# Side-chain replacements in a minibinder against Megasphaera YubB

A protein surface that mixes strands, a loop and a helix, with aromatic side chains lying among charged ones, poses a problem of balance. A binder has to cover nonpolar patches while giving the polar groups it buries something in exchange for their water. Here that surface belonged to the YubB ferredoxin-like domain-containing protein from Megasphaera, and the binder was a 64-residue miniprotein. All structures and binding effects described below were predicted by computation, and none was measured.

Target sequence: MANHVQNVLLVERQATQAVRKYVQRPENLFDFTTILPLSNASLEEKIRCWGTKENAMGAVFHKEDGSFSFQTLNAPPLPVIEQLSKKFPNCTFTLRWADEGGGICGEAAYRNGYEQYSLYPADGTRWQEELYELCWGQPMYIEGVNQPCKN

Starting binder: MVFAVIYFRPDNEEFARRIFERLREEARKEFGGEESDIEIAIKLISADIENGWLKLRVYPRKKQ

Predicted starting complex, target first:
Amino acid sequence: MANHVQNVLLVERQATQAVRKYVQRPENLFDFTTILPLSNASLEEKIRCWGTKENAMGAVFHKEDGSFSFQTLNAPPLPVIEQLSKKFPNCTFTLRWADEGGGICGEAAYRNGYEQYSLYPADGTRWQEELYELCWGQPMYIEGVNQPCKN
Amino acid sequence: MVFAVIYFRPDNEEFARRIFERLREEARKEFGGEESDIEIAIKLISADIENGWLKLRVYPRKKQ
Repeated sequence: MANHVQNVLLVERQATQAVRKYVQRPENLFDFTTILPLSNASLEEKIRCWGTKENAMGAVFHKEDGSFSFQTLNAPPLPVIEQLSKKFPNCTFTLRWADEGGGICGEAAYRNGYEQYSLYPADGTRWQEELYELCWGQPMYIEGVNQPCKN
Repeated sequence: MVFAVIYFRPDNEEFARRIFERLREEARKEFGGEESDIEIAIKLISADIENGWLKLRVYPRKKQ
């Protein structure tokens, strides 16, 4: 069963226009094939090479902060971001992600082909909730609908 | 009791400092918003020698 992961990629401002030009295609503003081309790839190969089974969906560029948002299936595309950082080696790329339920969430930073760190907040933390809200633009819990029980 | 799991490269002092400061800030939001005597305990879980990574488990505790 496919699960959508919302990704928010922050690009350093000095590089945003160059990165936009590099990753965009007419049908996709953040196309993985510009970064890590895969010809005739099986599903297993896409998962291994991209970290996720399909190309980015619903990609949007946010001029106000120079970030990209896009969805992936089941997992964030960490290998794609790693490779992108090789193309722009003087820039740090920071990816934040959260799935629909918030249980798959985290943050990772890449520079010059190397992951600098990754952080995985524990379930039930305020950190998890804030990450979800950053990614989805809405609260993780809706008052009176799915609020977690306290005590 | 786990607050977060972290993977990081120990040879990057700039990001190591940033991670540590980030952890303090997030832990204060979660556990010490009205108290500032919470400290962050870090436990090494494993090391990936081939890739040079440390996996850390992070949890809060009161200062003694």

Each design was made from the best one so far, called the parent sequence, and compared with it. The starting binder had no reliably predicted position on the target.

## The binder's first strand and first helix

When I6Y/I19V/K29N was introduced into the parent sequence, predicted binding weakened. The replacements put an aromatic ring on the first strand and shortened two side chains on the first helix. Neither sequence docked convincingly, so no contact could explain the loss.

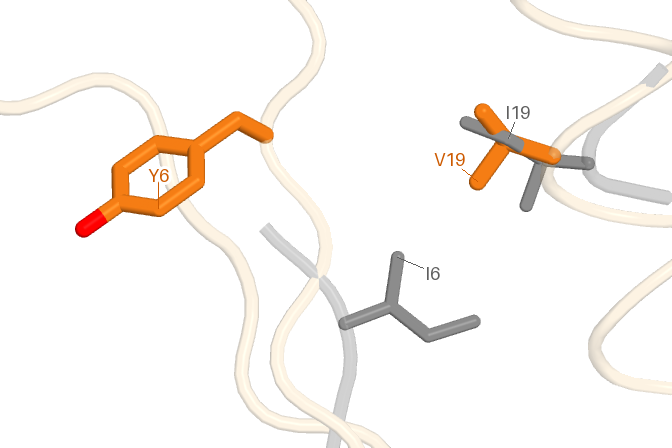
I6Y and I19V, with the old binder overlaid on the new pose and no target residue near enough to draw; close-ups show old side chains in gray, new ones in orange and target residues in blue. These views use one predicted model apiece and draw its polar contacts as dashes; the text counts only contacts that most of the models share.

Incorporating F3E/I6L/N12D was predicted to reduce affinity. It added acids to the first strand and the following loop, and swapped Ile6 for its isomer. The binder's placement remained uncertain, and the three effects could not be separated.

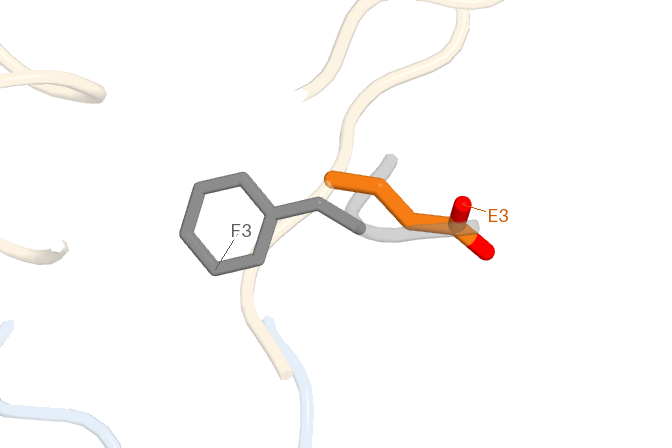
F3E, with the old binder superimposed on the new pose and no target residue within drawing range.

Adding I6Q alone was expected to make binding weaker. There was again no dependable complex to inspect. Tyrosine, leucine and glutamine all lack the β-branching that suits isoleucine to a strand, a possible common thread, though only glutamine was tested by itself.

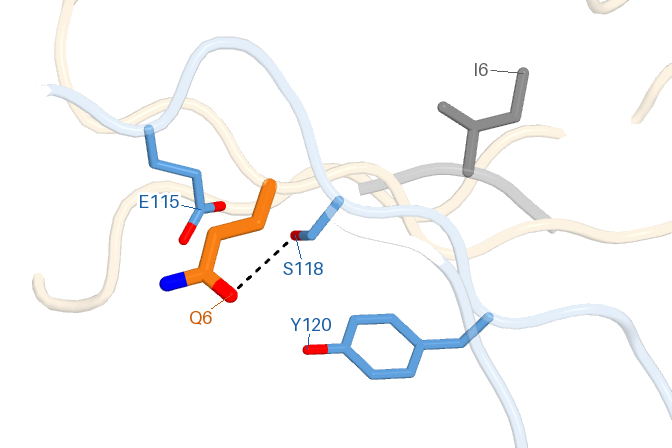
I6Q near target Glu115, Ser118 and Tyr120, with the old binder overlaid on the new pose.

Introducing K29Q left the computed affinity about the same. A positive charge was removed from the helix, but with neither binder settled on the target, this said little about the position.

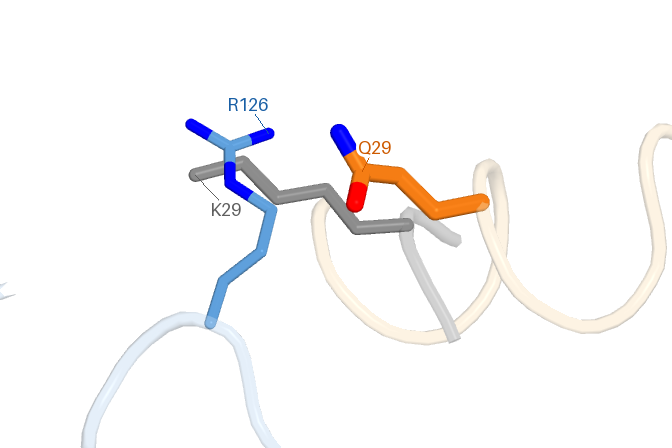
K29Q near target Arg126, with the old binder overlaid on the new pose.

Within the first strand, the A4E change decreased predicted affinity. A methyl group gave way to a longer, charged side chain, and the binding mode stayed unresolved.

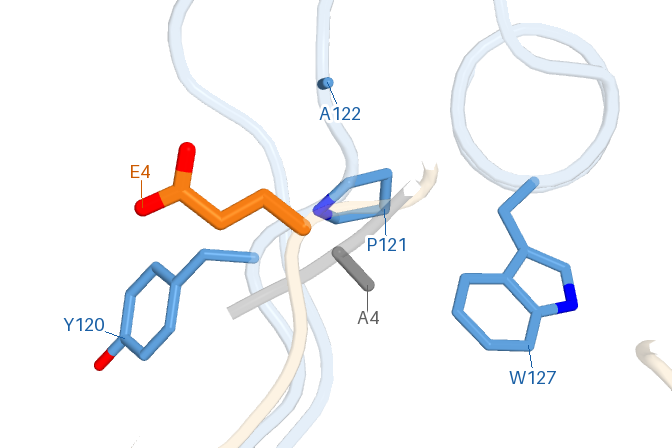
A4E with target Tyr120, Pro121, Ala122 and Trp127.

The A4W/R22E/E30N replacements compromised modelled affinity. They put a bulky indole on the strand, reversed one helix charge and removed another. No trustworthy contacts emerged to explain the result, although both enlargements of Ala4 had now appeared in poorer designs.

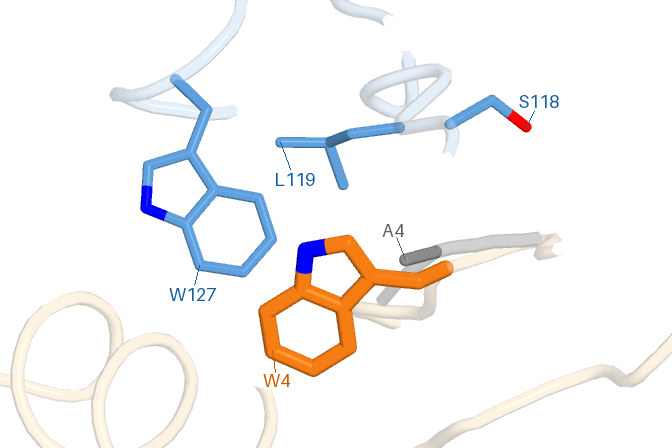
A4W near target Ser118, Leu119 and Trp127, with the old binder superimposed on the new pose.

When F3L was introduced, predicted binding improved greatly, and this design became the parent sequence. The binder now took up a well-defined position. The backbone of its Leu3 hydrogen-bonded to that of target Ala122, and the residue rested against target Trp127. A smaller, more flexible hydrophobic side chain may have fitted beside the indole where phenylalanine could not, letting the strand approach closely enough to pair.

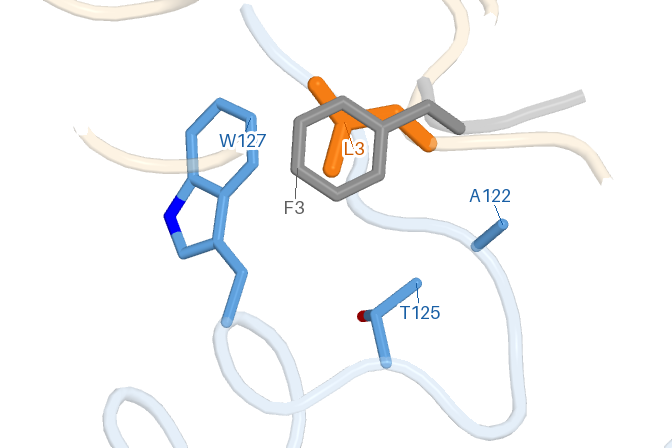
F3L with target Ala122, Thr125 and Trp127.

## The helix face and the adjoining strand

Incorporating V5L/E26P/K29V was predicted to reduce affinity sharply, and the defined docking disappeared. In the parent sequence, binder Val5 had shared a backbone hydrogen bond with target Tyr120. Binder Glu26 had lain against Trp127, and binder Lys29 had touched Arg126 and formed a salt bridge with Glu130. Proline within the helix and loss of the salt bridge were both plausible causes, but neither was isolated.

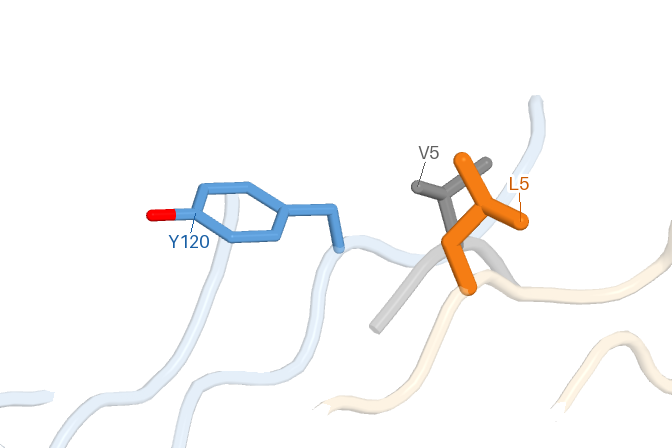
V5L beside target Tyr120.

Adding E30Q was expected to make binding much weaker. Binder Glu30 had sat against target Thr125 and Arg126, hydrogen-bonding to the arginine's backbone, whereas the glutamine design could not be placed reliably. Since the two side chains are nearly the same shape, charge or hydrogen-bond strength may have mattered in this parent sequence.

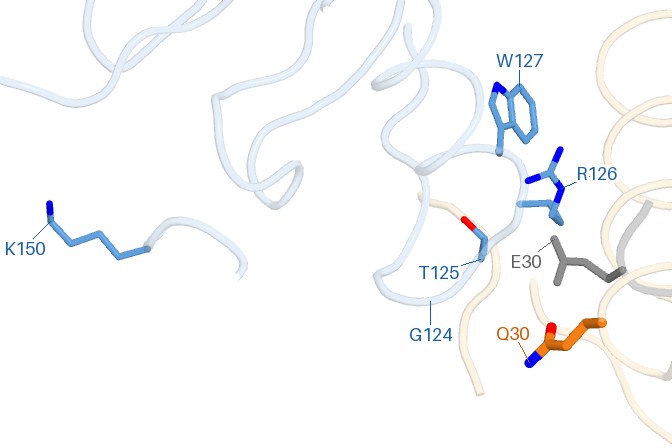
E30Q with target Gly124, Thr125, Arg126, Trp127 and Lys150.

Introducing V5I/F15I/E26Q decreased predicted affinity, although the binder stayed docked. Ile5 kept the backbone bond to target Tyr120, and Ile15, on the helix, touched target Gln116 and Tyr117 as phenylalanine had. Gln26 stayed on Trp127 without placing a like charge near Glu130. Binder Arg9 gained a backbone bond to Gln116, but at the strand's other end Val2 lost contact with target Ala122, and Leu3 with Trp127. That loosening may have outweighed the gains.

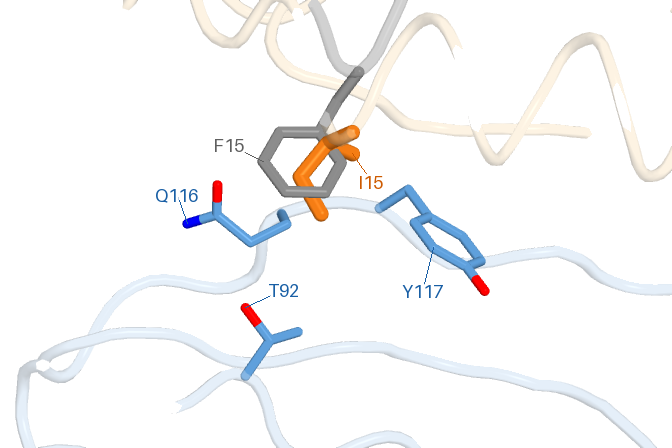
F15I with target Thr92, Gln116 and Tyr117.

Within the helix, the K29P change greatly decreased computed affinity and left the complex undefined. Proline could not reproduce the lysine's salt bridge to target Glu130 or its reach toward Arg126. It also lacks the backbone NH that a helix uses for hydrogen bonding, so the damage may have been structural as well as electrostatic.

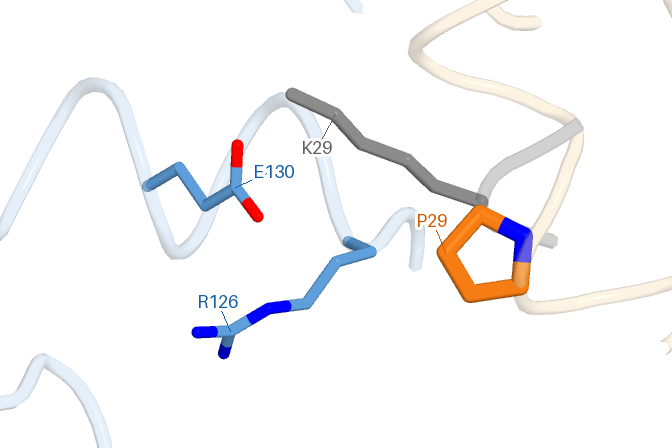
K29P near target Arg126 and Glu130, with the variant overlaid on the earlier design's pose.

The E30N replacement severely compromised predicted affinity, and no stable placement was found. Asparagine is neutral and one carbon shorter than glutamate, so it may have fallen short of the backbone of target Arg126.

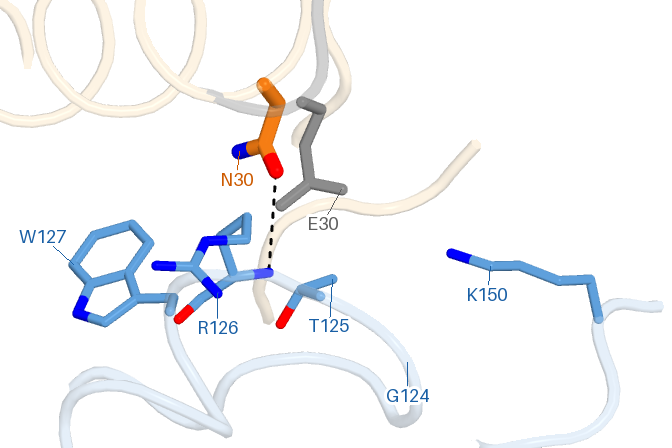
E30N with target Gly124, Thr125, Arg126, Trp127 and Lys150.

When L23S was introduced, modelled binding weakened greatly, and the docking became uncertain. Binder Leu23 had pressed against target Trp127 from the helix. A small, polar serine would probably leave part of the indole uncovered, and might also loosen the binder's own core.

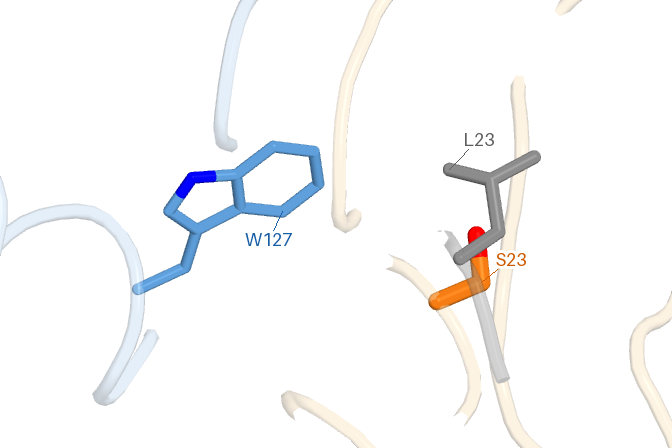
L23S near target Trp127, with the variant superimposed on the earlier design's pose.

## The strand pairing and the rim of the site

Incorporating Y7N was predicted to boost affinity, and the replacement was carried forward. Binder Tyr7, on the first strand, had made a backbone hydrogen bond with target Ser118 and leaned on Tyr120. Asparagine gave up the aromatic contact, kept the backbone bond and added a further hydrogen bond to Ser118. A short amide apparently suited this polar neighbour better than a large ring did.

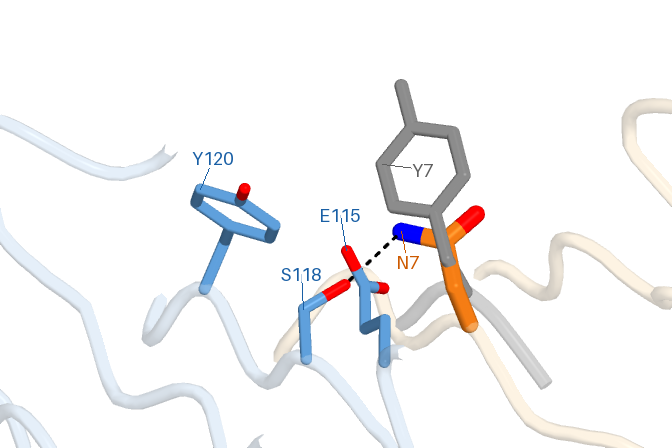
Y7N with target Glu115, Ser118 and Tyr120.

Adding E30Q to this new parent sequence was expected to make binding much weaker. As before, the defined complex was lost, along with the glutamate's hold on target Thr125 and Arg126. Asn7 did not compensate.

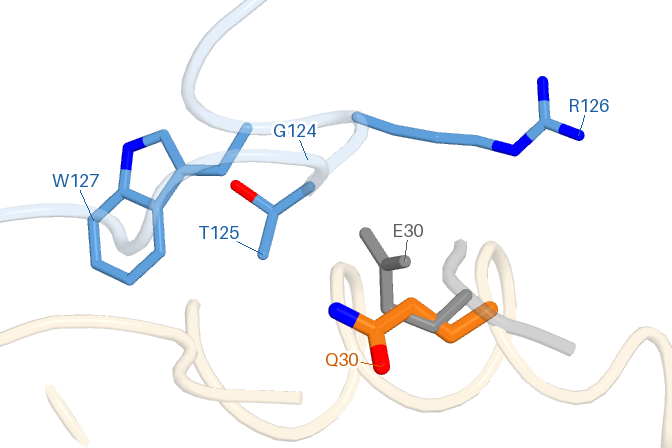
E30Q near target Gly124, Thr125, Arg126 and Trp127, with the variant overlaid on the earlier design's pose.

Introducing E26Q alone greatly decreased predicted affinity. Locally the exchange looked favourable, since Gln26 stayed against target Trp127 and replaced a like-charge approach to Glu130 with a hydrogen bond. Elsewhere, binder Lys29 lost touch with target Arg126, and binder Phe15 met target Thr92. These shifts hinted at a slight repositioning but did not explain so large a loss.

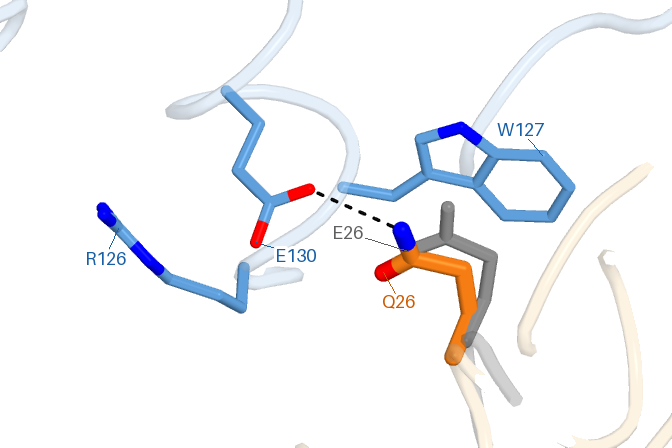
E26Q with target Arg126, Trp127 and Glu130.

Within the loop after the first strand, the R9P change sharply decreased computed affinity and left no credible docking. Binder Arg9 had only grazed target Glu115, so the lost contact seemed too small a cause. More likely, proline restricted the backbone where the strand leaves the target.

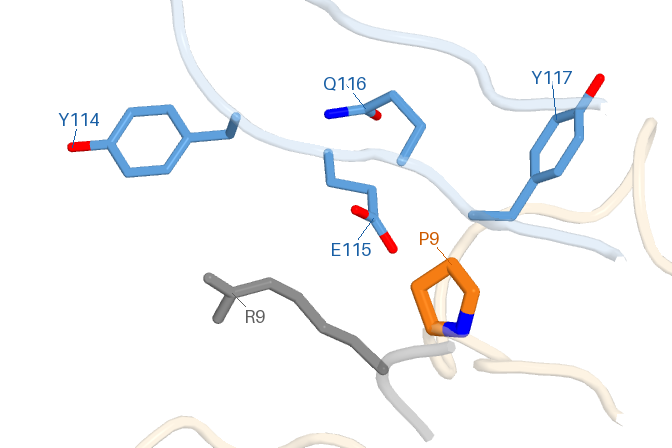
R9P with target Tyr114, Glu115, Gln116 and Tyr117.

The F15I replacement, made by itself, boosted predicted affinity and was kept. Binder Phe15 had touched target Gln116 and Tyr117, while isoleucine touched only Gln116. Lower bulk may have let the helix settle more comfortably, although the contacts did not show this. Its earlier appearance in a poorer design had evidently been no guide to its effect here.

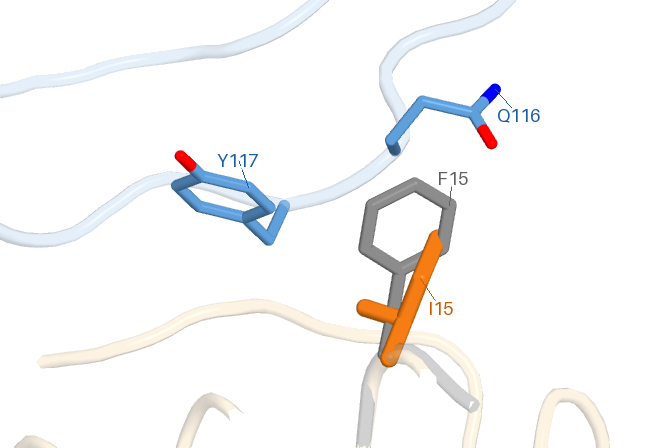
F15I with target Gln116 and Tyr117.

When E30Q/W53M/K55Q was introduced, predicted binding improved, and all three replacements were retained. Gln30 kept the contact with target Thr125 and the hydrogen bond to the Arg126 backbone, though neither it nor binder Lys29 still packed against that arginine. On the binder's third strand, Trp53 had spanned target Glu115, Gln116 and Tyr117, whereas Met53 reached only Glu115. Position 55 had no persistent target contact as lysine or glutamine. Binder Arg9 gained a hydrogen bond to the Glu115 backbone, and Ile15 left Gln116.

No single replacement could be credited. E30Q had twice been very damaging alone, so its tolerance here probably depended on its companions or on Ile15. A negative charge at position 30 was therefore not required in every context.

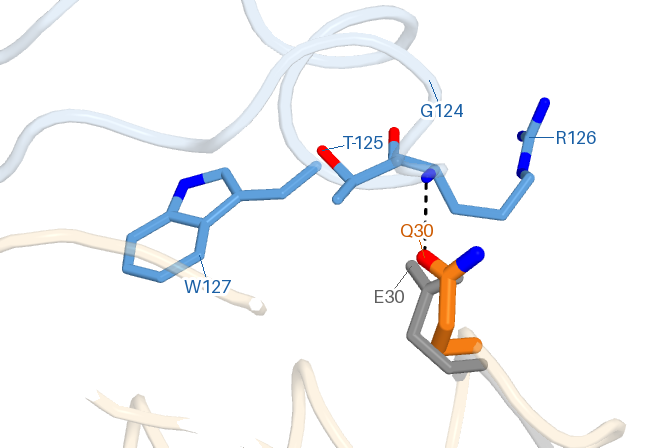
E30Q with target Gly124, Thr125, Arg126 and Trp127.

## The assembled interface

This last design, carrying F3L/Y7N/F15I/E30Q/W53M/K55Q, was the best overall. It was predicted to bind far better than the starting sequence, through a confidently modelled interface.

Final binder: MVLAVINFRPDNEEIARRIFERLREEARKQFGGEESDIEIAIKLISADIENGMLQLRVYPRKKQ

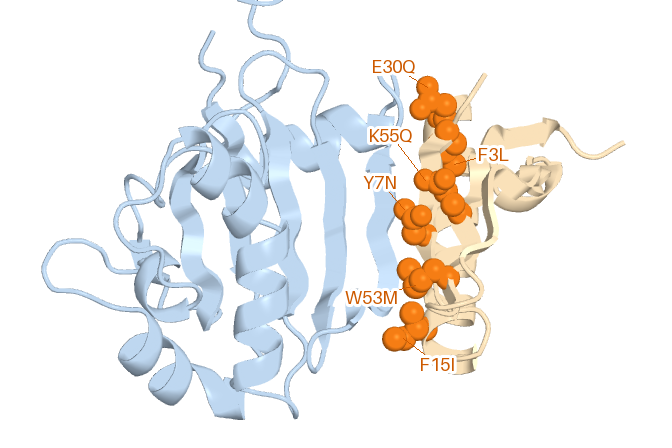
The whole final complex, with the target in pale blue, the binder in pale orange and side chains that differ from the start as orange spheres.

The predictions favoured a binder that paired a strand with the target's edge, through backbone hydrogen bonds from binder positions 3, 5 and 7 to target Ala122, Tyr120 and Ser118. They preferred leucine at 3, a small alanine at 4, isoleucine at 6 against target Leu119, and a short hydrogen-bonding amide at 7.

Target Trp127 was the hydrophobic centre, surrounded by binder Leu3, Ala4, Arg22, Leu23 and Glu26, while binder Ile19 covered target Tyr117. Around this patch, the favoured design had long basic side chains at 22 and 29, forming salt bridges to target Glu107 and Glu130. Position 30 needed enough length to hydrogen-bond to the Arg126 backbone, with glutamate the safer choice and glutamine accepted only alongside other changes.

The predictions argued against proline in the contacting helix or at position 9, a small polar residue at 23, and glutamine at 26, despite the apparent charge repulsion it relieved. They also gave no reward for aromatic bulk as such: the best design had smaller side chains at 3, 7, 15 and 53.